Client: What are the target and the starting design, and how do they fit together?

Consultant: The target is the ferredoxin-type protein NapF from an unclassified Shewanella, and the design is a 72-residue minibinder.

Target sequence: MAIDAQKRRLFRRQPSSSIRPPYSRTDADFTDLCNRCQLCIPTCDTGILIAGDGGFVEVDFTKGECTFCGKCQQVCEAPVFNPEQAKPWSHLAVVAHHCLAFEGVMCQTCRDNCDVTAIRFDLHAKPAPTPHINPDLCNGCGACVASCPVQAITMKVPTSTD

Starting design: SIREELLNELKRIVKEYKGTDEYHEKLKELAVKVVRKLDSKKAIRAFLEKARDELGGKVFANIHMLIYKARQ

The predicted pose of the binder on its target:
Amino acid sequence: MAIDAQKRRLFRRQPSSSIRPPYSRTDADFTDLCNRCQLCIPTCDTGILIAGDGGFVEVDFTKGECTFCGKCQQVCEAPVFNPEQAKPWSHLAVVAHHCLAFEGVMCQTCRDNCDVTAIRFDLHAKPAPTPHINPDLCNGCGACVASCPVQAITMKVPTSTD
Amino acid sequence: SIREELLNELKRIVKEYKGTDEYHEKLKELAVKVVRKLDSKKAIRAFLEKARDELGGKVFANIHMLIYKARQ
């Protein structure tokens, strides 16, 4: 007589969509490792770290960008970071359909704020050139999020289910 | 030293190419060179930390991604 353990796991369908500080481990659940001391929050010079659900730190890119200074990692006493992972995050910048370019307005503010030139405009798009984000170049810093005049850019983990 | 030469090459790339279409490829070429010429994780980490200290965290993040991608 076997009880199907698979049904119990259906109640844990999705990991949190919260964005954690850069170089947080992707091989473990952040909430299992973080001790909620929140020492990282006041050390962030751009002020983008906030206390999220359960007291676990999150990044709010509407407040600014990450400069990759490493201070949050330096003050953290918990095993939440892996500095050897290639990407600082799993997320990418994603442009929503209310971007001014899709409505025919010439706007390249996001490209102007992207130091790594990860944002290219398709000059053949109509009604105006539209942005394309190169996932191999984007470091997830959030400069384009904070600078977008209509808040059309968000950070999302690329999955097949969106 | 080899590490100083690589760091000076990074500084030149940033000065000459940052903001240009060629910047990514120049960083990628340097990343391959770093992996080839520095033979330990410790040496690579030291290079990266010095790059952050001297050129800033965004340059650090960009070359870091490319180095660890090149190491596969």
């Amino acid at each position: 007589m076997a009880i199907d353990a698979q049904k119990r796991r259906l109640f844990r369908r999705q990991p949190s969509s919260s964005i954690r500080p850069p170089y947080s481990r992707t091989d473990a659940d952040f909430t299992d490792l973080c001790n909620r001391c929140q020492l990282c929050i006041p050390t962030c010079d751009t002020g983008i770290l906030i206390a999220g659900d359960g007291g676990f730190v999150e990044v709010d890119f509407t407040k600014g960008e990450c400069t990759f200074c490493g201070k949050c990692q330096q003050v953290c006493e918990a095993p939440v970071f892996n500095p050897e992972q290639a990407k600082p995050w799993s997320h990418l910048a994603v442009v929503a359909h209310h971007c001014l370019a899709f409505e025919g307005v010439m706007c390249q503010t996001c490209r102007d704020n992207c130091d790594v030139t990860a944002i290219r405009f398709d000059l053949h798009a109509k009604p105006a050139p539209t942005p394309h984000i190169n996932p191999d170049l984007c470091n997830g810093c959030g400069a384009c999020v904070a600078s977008c005049p209509v808040q059309a850019i968000t950070m999302k983990v690329p999955t097949s289910t969106d | 030293s080899i590490r100083e030469e690589l760091l000076n090459e990074l500084k030149r790339i940033v000065k000459e190419y940052k903001g240009t279409d060629e910047y990514h490829e120049k960083l990628k070429e340097l990343a391959v060179k770093v992996v080839r010429k520095l033979d330990s994780k410790k040496a690579i980490r030291a290079f990266l930390e010095k790059a952050r200290d001297e050129l800033g965290g965004k340059v650090f993040a960009n070359i870091h991604m490319l180095i660890y991608k090149a190491r596969q």

All structures and binding effects here are computed from modelled interfaces, not measured. The binder lies against target loops, mainly through helix 4, which runs from Lys58, beside target Glu65 and Asp115, to Tyr68, on target Glu84 and Ala86. Helices 2 and 3 and a loop add further contacts. Each variant is compared with the template, the best design so far. Mutated residues are always the binder's, and the partners they touch are the target's.

Client: What about Tyr23 to Asn, Lys41 to Leu and Ala61 to Glu?

Consultant: Binder Tyr23, in helix 2, grazes Asp115; Lys41, in helix 3, salt-bridges Glu84; Ala61, in helix 4, rests on Phe68. The variant is predicted to be deleterious. Glu61 hydrogen-bonds to target Tyr23, but Asn23 and Leu41 make no lasting contact. Losing the charge pair may contribute.

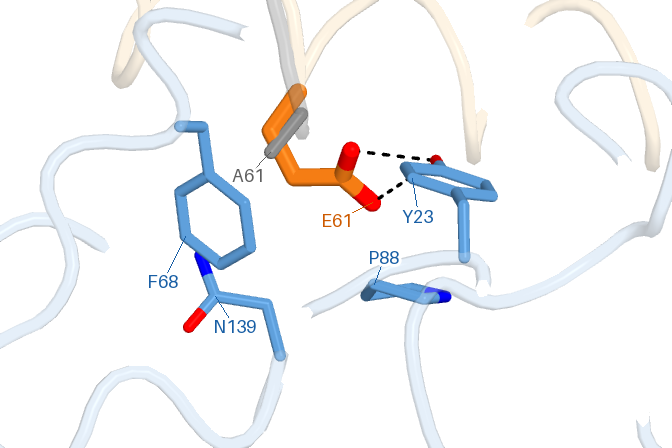
Ala61 to Glu beside target Tyr23, Phe68, Pro88 and Asn139, with the old side chain gray, the new one orange and target residues blue. Only one of the repeated predictions is pictured each time, with dashes for its possible hydrogen bonds; a bond that most other predictions lack is treated as absent in the text.

Client: And Arg45 to Asn with Arg52 to Ser?

Consultant: These helix 3 arginines hydrogen-bond to target backbone, Arg45 at Pro83 and Arg52 at Phe68; Arg52 also lies against Cys69. Replacing both is predicted to be harmful. Neither new residue holds a contact, probably because both are too short.

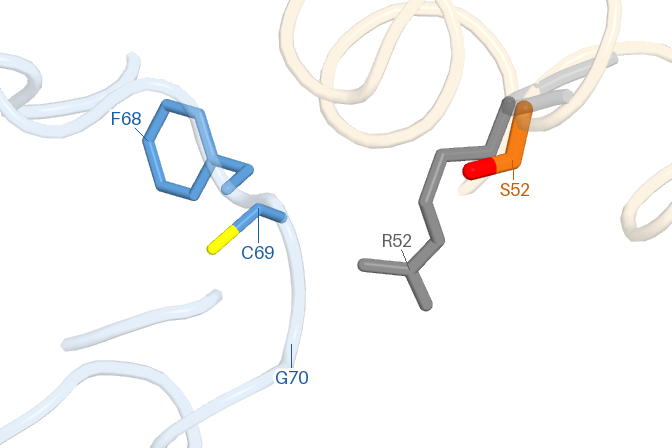
Arg52 to Ser beside target Phe68, Cys69 and Gly70.

Client: How about Lys18 to Ile, Asp21 to Tyr and Phe60 to Asn?

Consultant: In the binder's loop, Lys18 touches Asp115 and Asp21 salt-bridges Arg120; in helix 4, Phe60 leans on target Tyr23. Together the mutations are predicted to be deleterious. Ile18 and Tyr21 keep the same partners, but the salt bridge goes and Asn60 loses its contact. Either loss could matter.

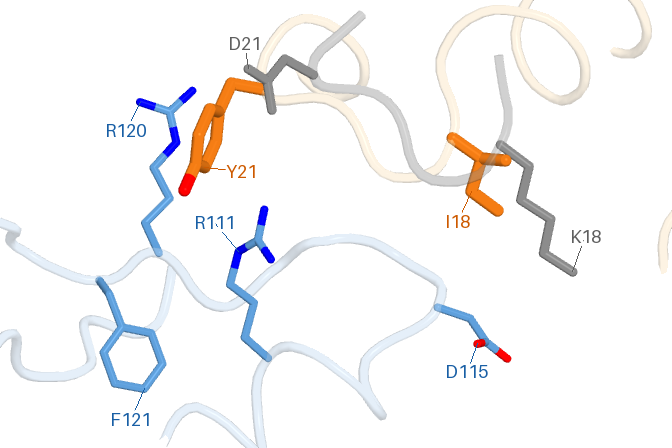
Asp21 to Tyr and Lys18 to Ile near target Asp115 and Arg120.

Client: What of Thr20 to Pro, Gly57 to Asn and Met65 to Leu?

Consultant: Loop residue Thr20 brushes Thr117. In helix 4, Gly57 skims Thr67 and Phe68, while Met65 covers Ala86 and Lys87. This set is predicted to be strongly harmful. No reliable binding arrangement emerges, so contacts cannot identify the cause.

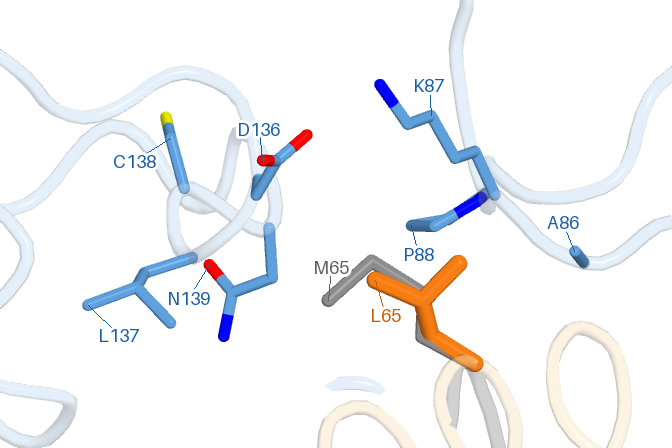
Met65 to Leu, overlaid on the template's pose, near target Ala86 and Lys87.

Client: And Arg52 to Lys with Ala61 to Ser?

Consultant: Arg52 bonds to the Phe68 backbone, and Ala61 sits against that same target residue. The pair is predicted to be deleterious. Ser61 keeps its contact, but Lys52 only brushes the loop. Positive charge alone seems a poor substitute for arginine's broad hydrogen-bonding group.

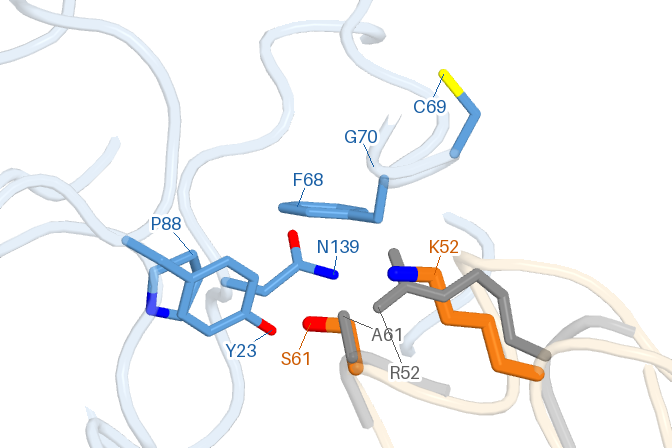
Ala61 to Ser and Arg52 to Lys around target Phe68, Cys69 and Gly70.

Client: What about Lys58 to Tyr with Tyr68 to Trp?

Consultant: Lys58 salt-bridges Glu65 and Asp115 and touches Cys141; binder Tyr68 lies on Glu84 and Ala86. This variant is predicted to be beneficial and becomes the template. Tyr58 hydrogen-bonds to Glu65 and the Cys66 backbone while nestling against Thr67, Phe68, Asp115 and Cys141. Trp68 keeps its partners, and binder Lys18 now salt-bridges Asp115. Tyrosine's ring and hydroxyl plausibly suit this partly polar site, though either mutation could be responsible.

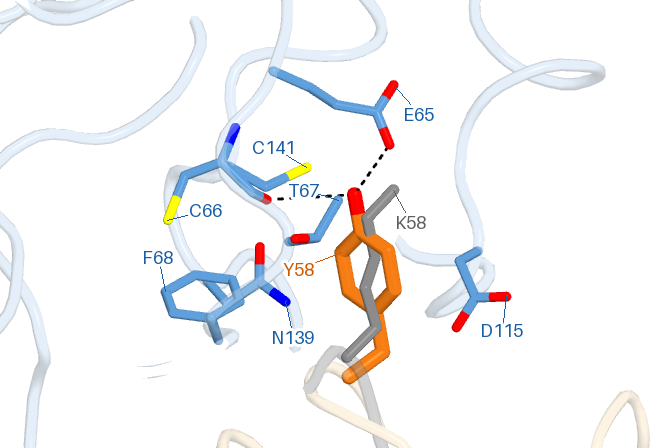
Lys58 to Tyr among target Glu65, Cys66, Thr67, Phe68, Asp115 and Cys141.

Client: How about Lys41 to Tyr, Phe60 to Leu and Asn62 to Ile?

Consultant: Lys41 pairs with Glu84, Phe60 meets target Tyr23, and Asn62, in helix 4, now only grazes Val116 and Asn139. The combination is predicted to be severely deleterious. Its placement becomes uncertain, perhaps because a charge pair and an aromatic contact are removed together.

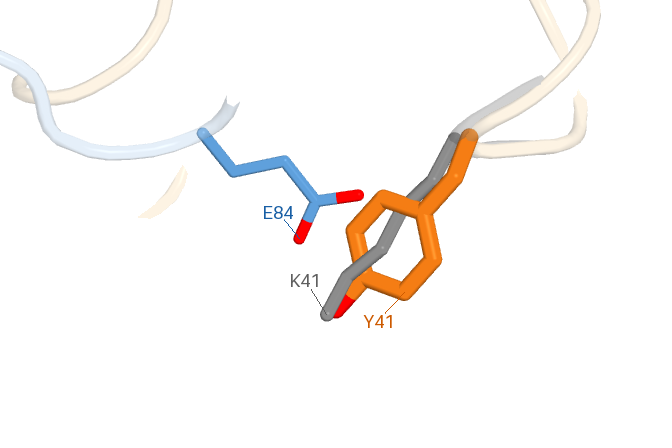
Lys41 to Tyr, overlaid on the template's pose, beside target Glu84.

Client: And Ile2 to Pro, His24 to Asn and Arg45 to Met?

Consultant: Ile2, in helix 1, has no lasting target contact. His24, in helix 2, touches Leu137, and Arg45 now rests on Pro83 and salt-bridges Glu84. These mutations are predicted to be helpful, and all enter the template. Pro2 stays off the interface, Asn24 keeps Leu137, and Met45 just reaches Pro83. Binder His64 regains a hydrogen bond to the Pro83 backbone, but the contacts do not clearly explain the gain.

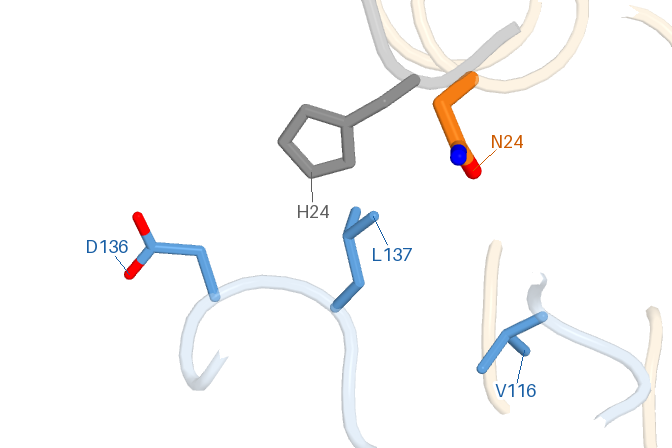
His24 to Asn near target Val116, Asp136 and Leu137.

Client: What of Phe60 to Trp with Asn62 to Tyr?

Consultant: Phe60 lies against target Tyr23, and Asn62 skims Val116. Enlarging both is predicted to be very harmful. The binder shifts, neither new ring finds a steady partner, and Arg52 loses its backbone bond. The original arrangement may lack room for this bulk.

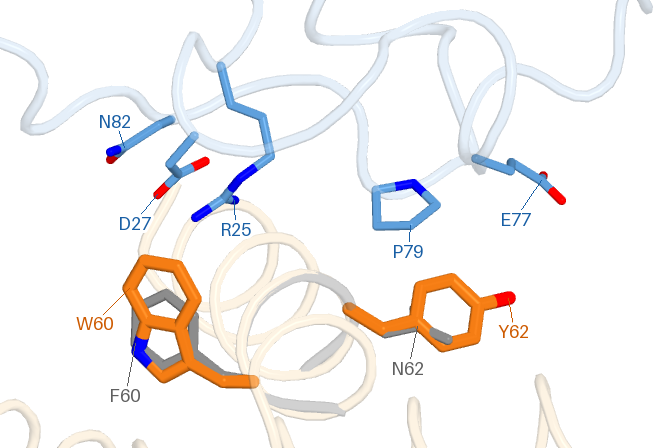
Phe60 to Trp and Asn62 to Tyr, with the template overlaid on the variant's pose, near target Arg25, Asp27, Glu77, Pro79 and Asn82.

Client: And Met45 to Tyr with Arg52 to His?

Consultant: Met45 brushes Pro83, while Arg52 holds the Phe68 backbone and touches Cys69. The effect is predicted to be strongly deleterious. Yet His52 preserves both contacts, and Tyr45 bonds to the Glu84 backbone. Binder His64, however, loses its bonds to Pro83 and Gln85, so the tyrosine may disturb that neighboring loop.

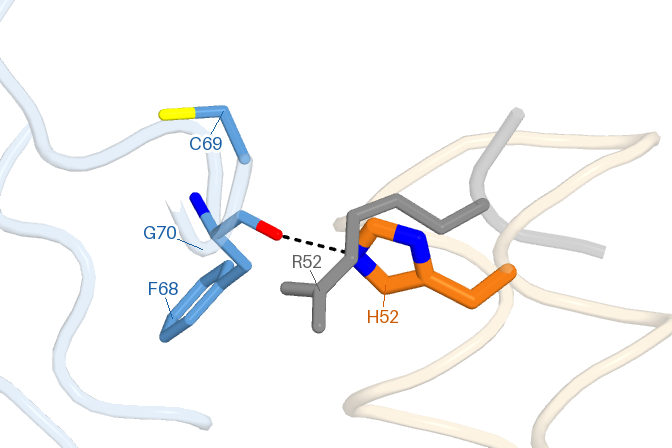
Arg52 to His beside target Phe68, Cys69 and Gly70.

Client: How about Tyr58 to Lys, Ala61 to Asn and Met65 to Thr?

Consultant: Tyr58 fills the site between Glu65 and Cys141, Ala61 touches Phe68, and Met65 spans Ala86 and Lys87. The variant is predicted to be harmful. Lys58 recovers its salt bridges but lacks the Cys66 and Thr67 contacts, and binder Lys18 loses its bridge to Asp115. Asn61 and Thr65 add hydrogen bonds, though Thr65 misses Lys87. Snug packing may count for more here than charge pairing.

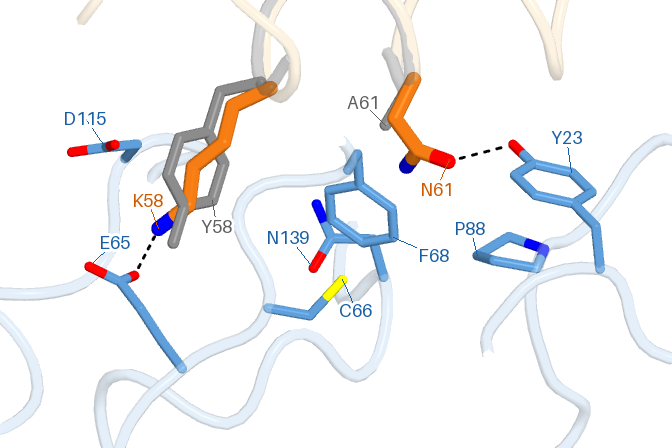
Tyr58 to Lys and Ala61 to Asn near target Tyr23, Glu65, Phe68 and Asp115.

Client: What about Asn24 to Tyr with Trp68 to Glu?

Consultant: Asn24 touches Leu137, and Trp68 covers Glu84 and Ala86. This pairing is predicted to be deleterious. Tyr24 adds Val116, but binder Glu68 keeps only Ala86, and His64 loses its backbone bonds. Repulsion from target Glu84 is a plausible cause.

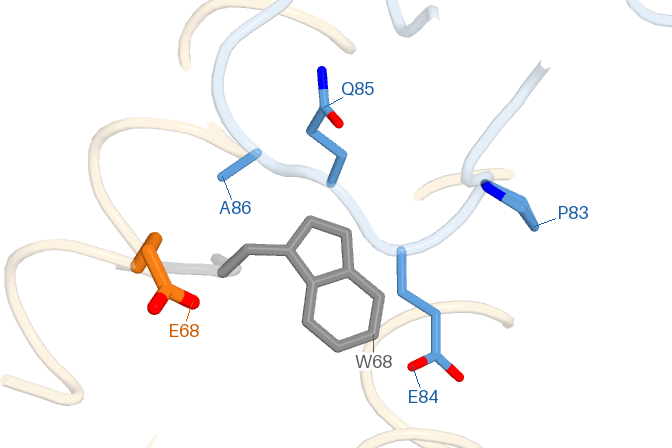
Trp68 to Glu beside target Pro83, Glu84, Gln85 and Ala86.

Client: And Ala61 to Pro, His64 to Leu and Lys69 to Arg?

Consultant: All lie in helix 4. Ala61 meets Phe68, His64 touches target Tyr23 and bonds to the Pro83 and Gln85 backbone, and Lys69 sits near the like-charged Lys87. The trio is predicted to be highly harmful. No dependable complex results. Proline could distort the helix, and leucine cannot make histidine's hydrogen bonds.

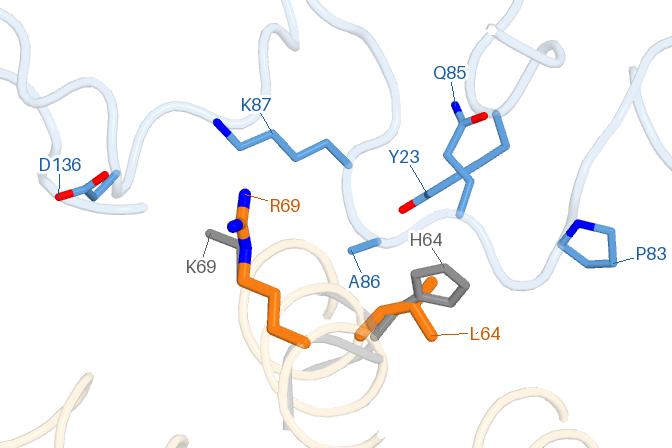
His64 to Leu and Lys69 to Arg, overlaid on the template's pose, near target Tyr23, Pro83, Gln85 and Lys87.

Client: What of Lys41 to Asn, Gly57 to Tyr and Trp68 to Phe?

Consultant: Lys41 salt-bridges Glu84, Gly57 skims Thr67 and Phe68, and Trp68 rests on Glu84 and Ala86. Changing all three is predicted to be severely deleterious. The binder finds no convincing position, possibly because tyrosine crowds a spot where glycine fits.

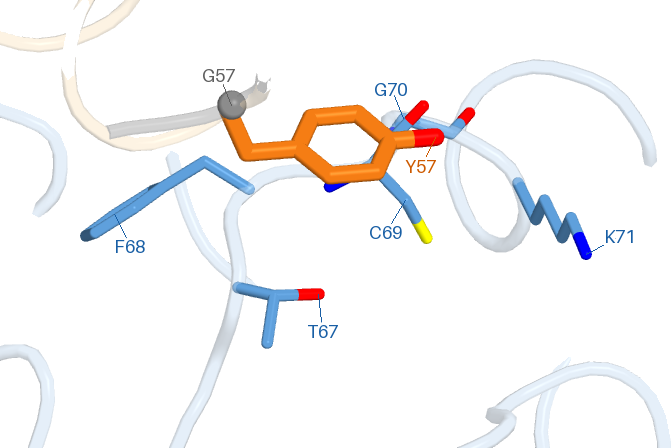
Gly57 to Tyr, overlaid on the template's pose, near target Thr67, Phe68 and Cys69.

Client: How about Asn24 to Gln with Met65 to Gln?

Consultant: Asn24 lies on Leu137, and Met65 on Ala86 and Lys87. The two mutations are predicted to be beneficial, giving a new template. Both glutamines keep those partners, and binder Lys69 no longer sits close to target Lys87. Reduced repulsion may help, as may a polar side chain of methionine's length beside that lysine.

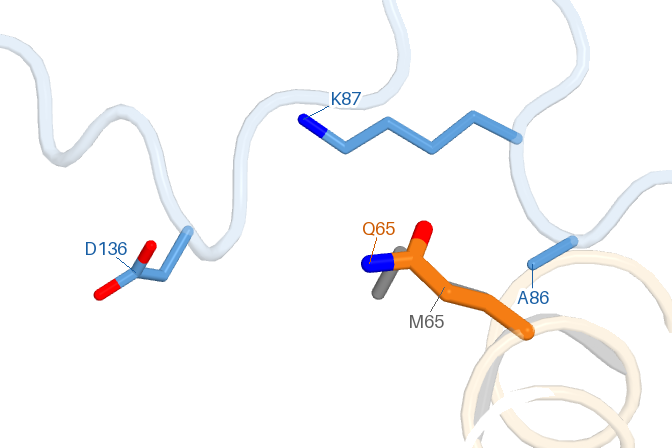
Met65 to Gln near target Ala86, Lys87 and Asp136.

Client: And Lys18 to Asn with Gly57 to Ser?

Consultant: Lys18 salt-bridges Asp115, and Gly57 lightly touches Thr67 and Phe68. This variant is predicted to be very harmful. Its binding arrangement is unresolved. Even serine may be too large here, although the missing lysine could also contribute.

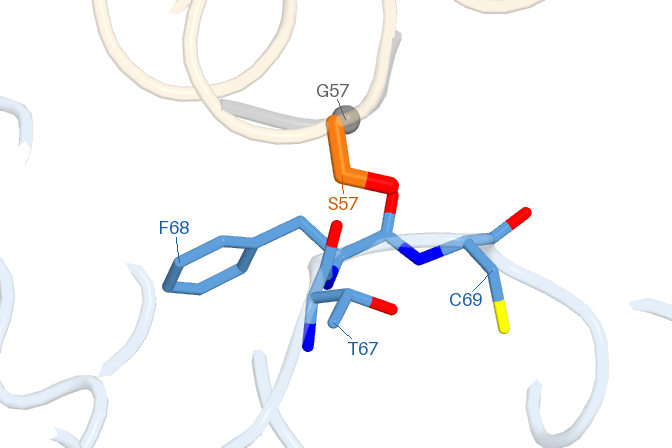
Gly57 to Ser, overlaid on the template's pose, near target Thr67, Phe68 and Cys69.

Client: What about Arg52 to Thr, His64 to Met and Trp68 to Tyr?

Consultant: Arg52 and His64 both hydrogen-bond to target backbone, and Trp68 lies over Glu84 and Ala86. The set is predicted to be strongly deleterious. No trustworthy placement appears. Since the starting design docks with tyrosine at binder position 68, losing the backbone anchors seems the likelier cause.

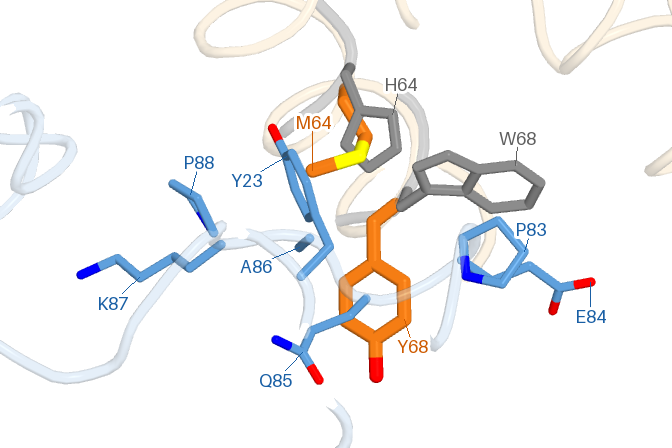
His64 to Met and Trp68 to Tyr, overlaid on the template's pose, near target Tyr23, Pro83, Glu84, Gln85 and Ala86.

Client: Which design is best overall?

Consultant: The template carrying Pro2, Gln24, Met45, Tyr58, Gln65 and Trp68. It is predicted to be far better than the start, with a confidently modelled interface.

Final design: SPREELLNELKRIVKEYKGTDEYQEKLKELAVKVVRKLDSKKAIMAFLEKARDELGGYVFANIHQLIWKARQ

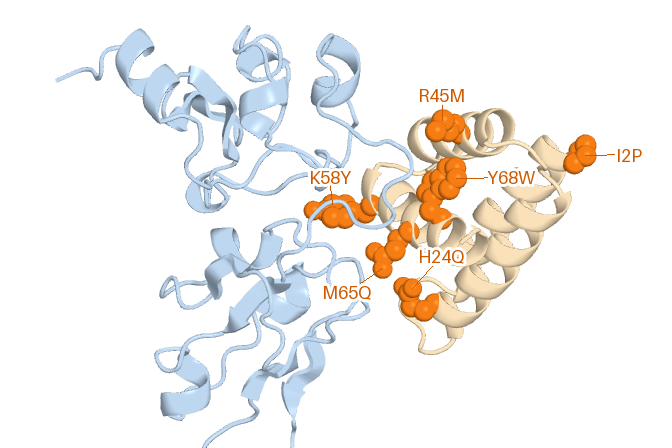
The final complex, with the target pale blue, the binder pale orange and side chains that differ from the start as orange spheres.

Client: So what does this target want from a binder?

Consultant: The predictions favor an interface carried by helix 4: tyrosine at 58 to pack and hydrogen-bond near target Glu65, phenylalanine at 60 against target Tyr23, alanine at 61 against Phe68, and histidine at 64 for the Pro83 and Gln85 backbone. Farther along, they favor glutamine at 65 beside Lys87 and tryptophan at 68 over Glu84 and Ala86. Support comes from binder Arg52 at the Phe68 backbone, Lys18 and Lys41 paired with Asp115 and Glu84, Gln24 on Leu137, and Met45 on Pro83 and Glu84.

Because mutations come in groups, each individual preference is an inference. With that caution, the predictions favor keeping binder Gly57, Arg52 and His64, and avoiding extra bulk at 60 and 62, proline within helix 4, and an acidic residue facing target Glu84.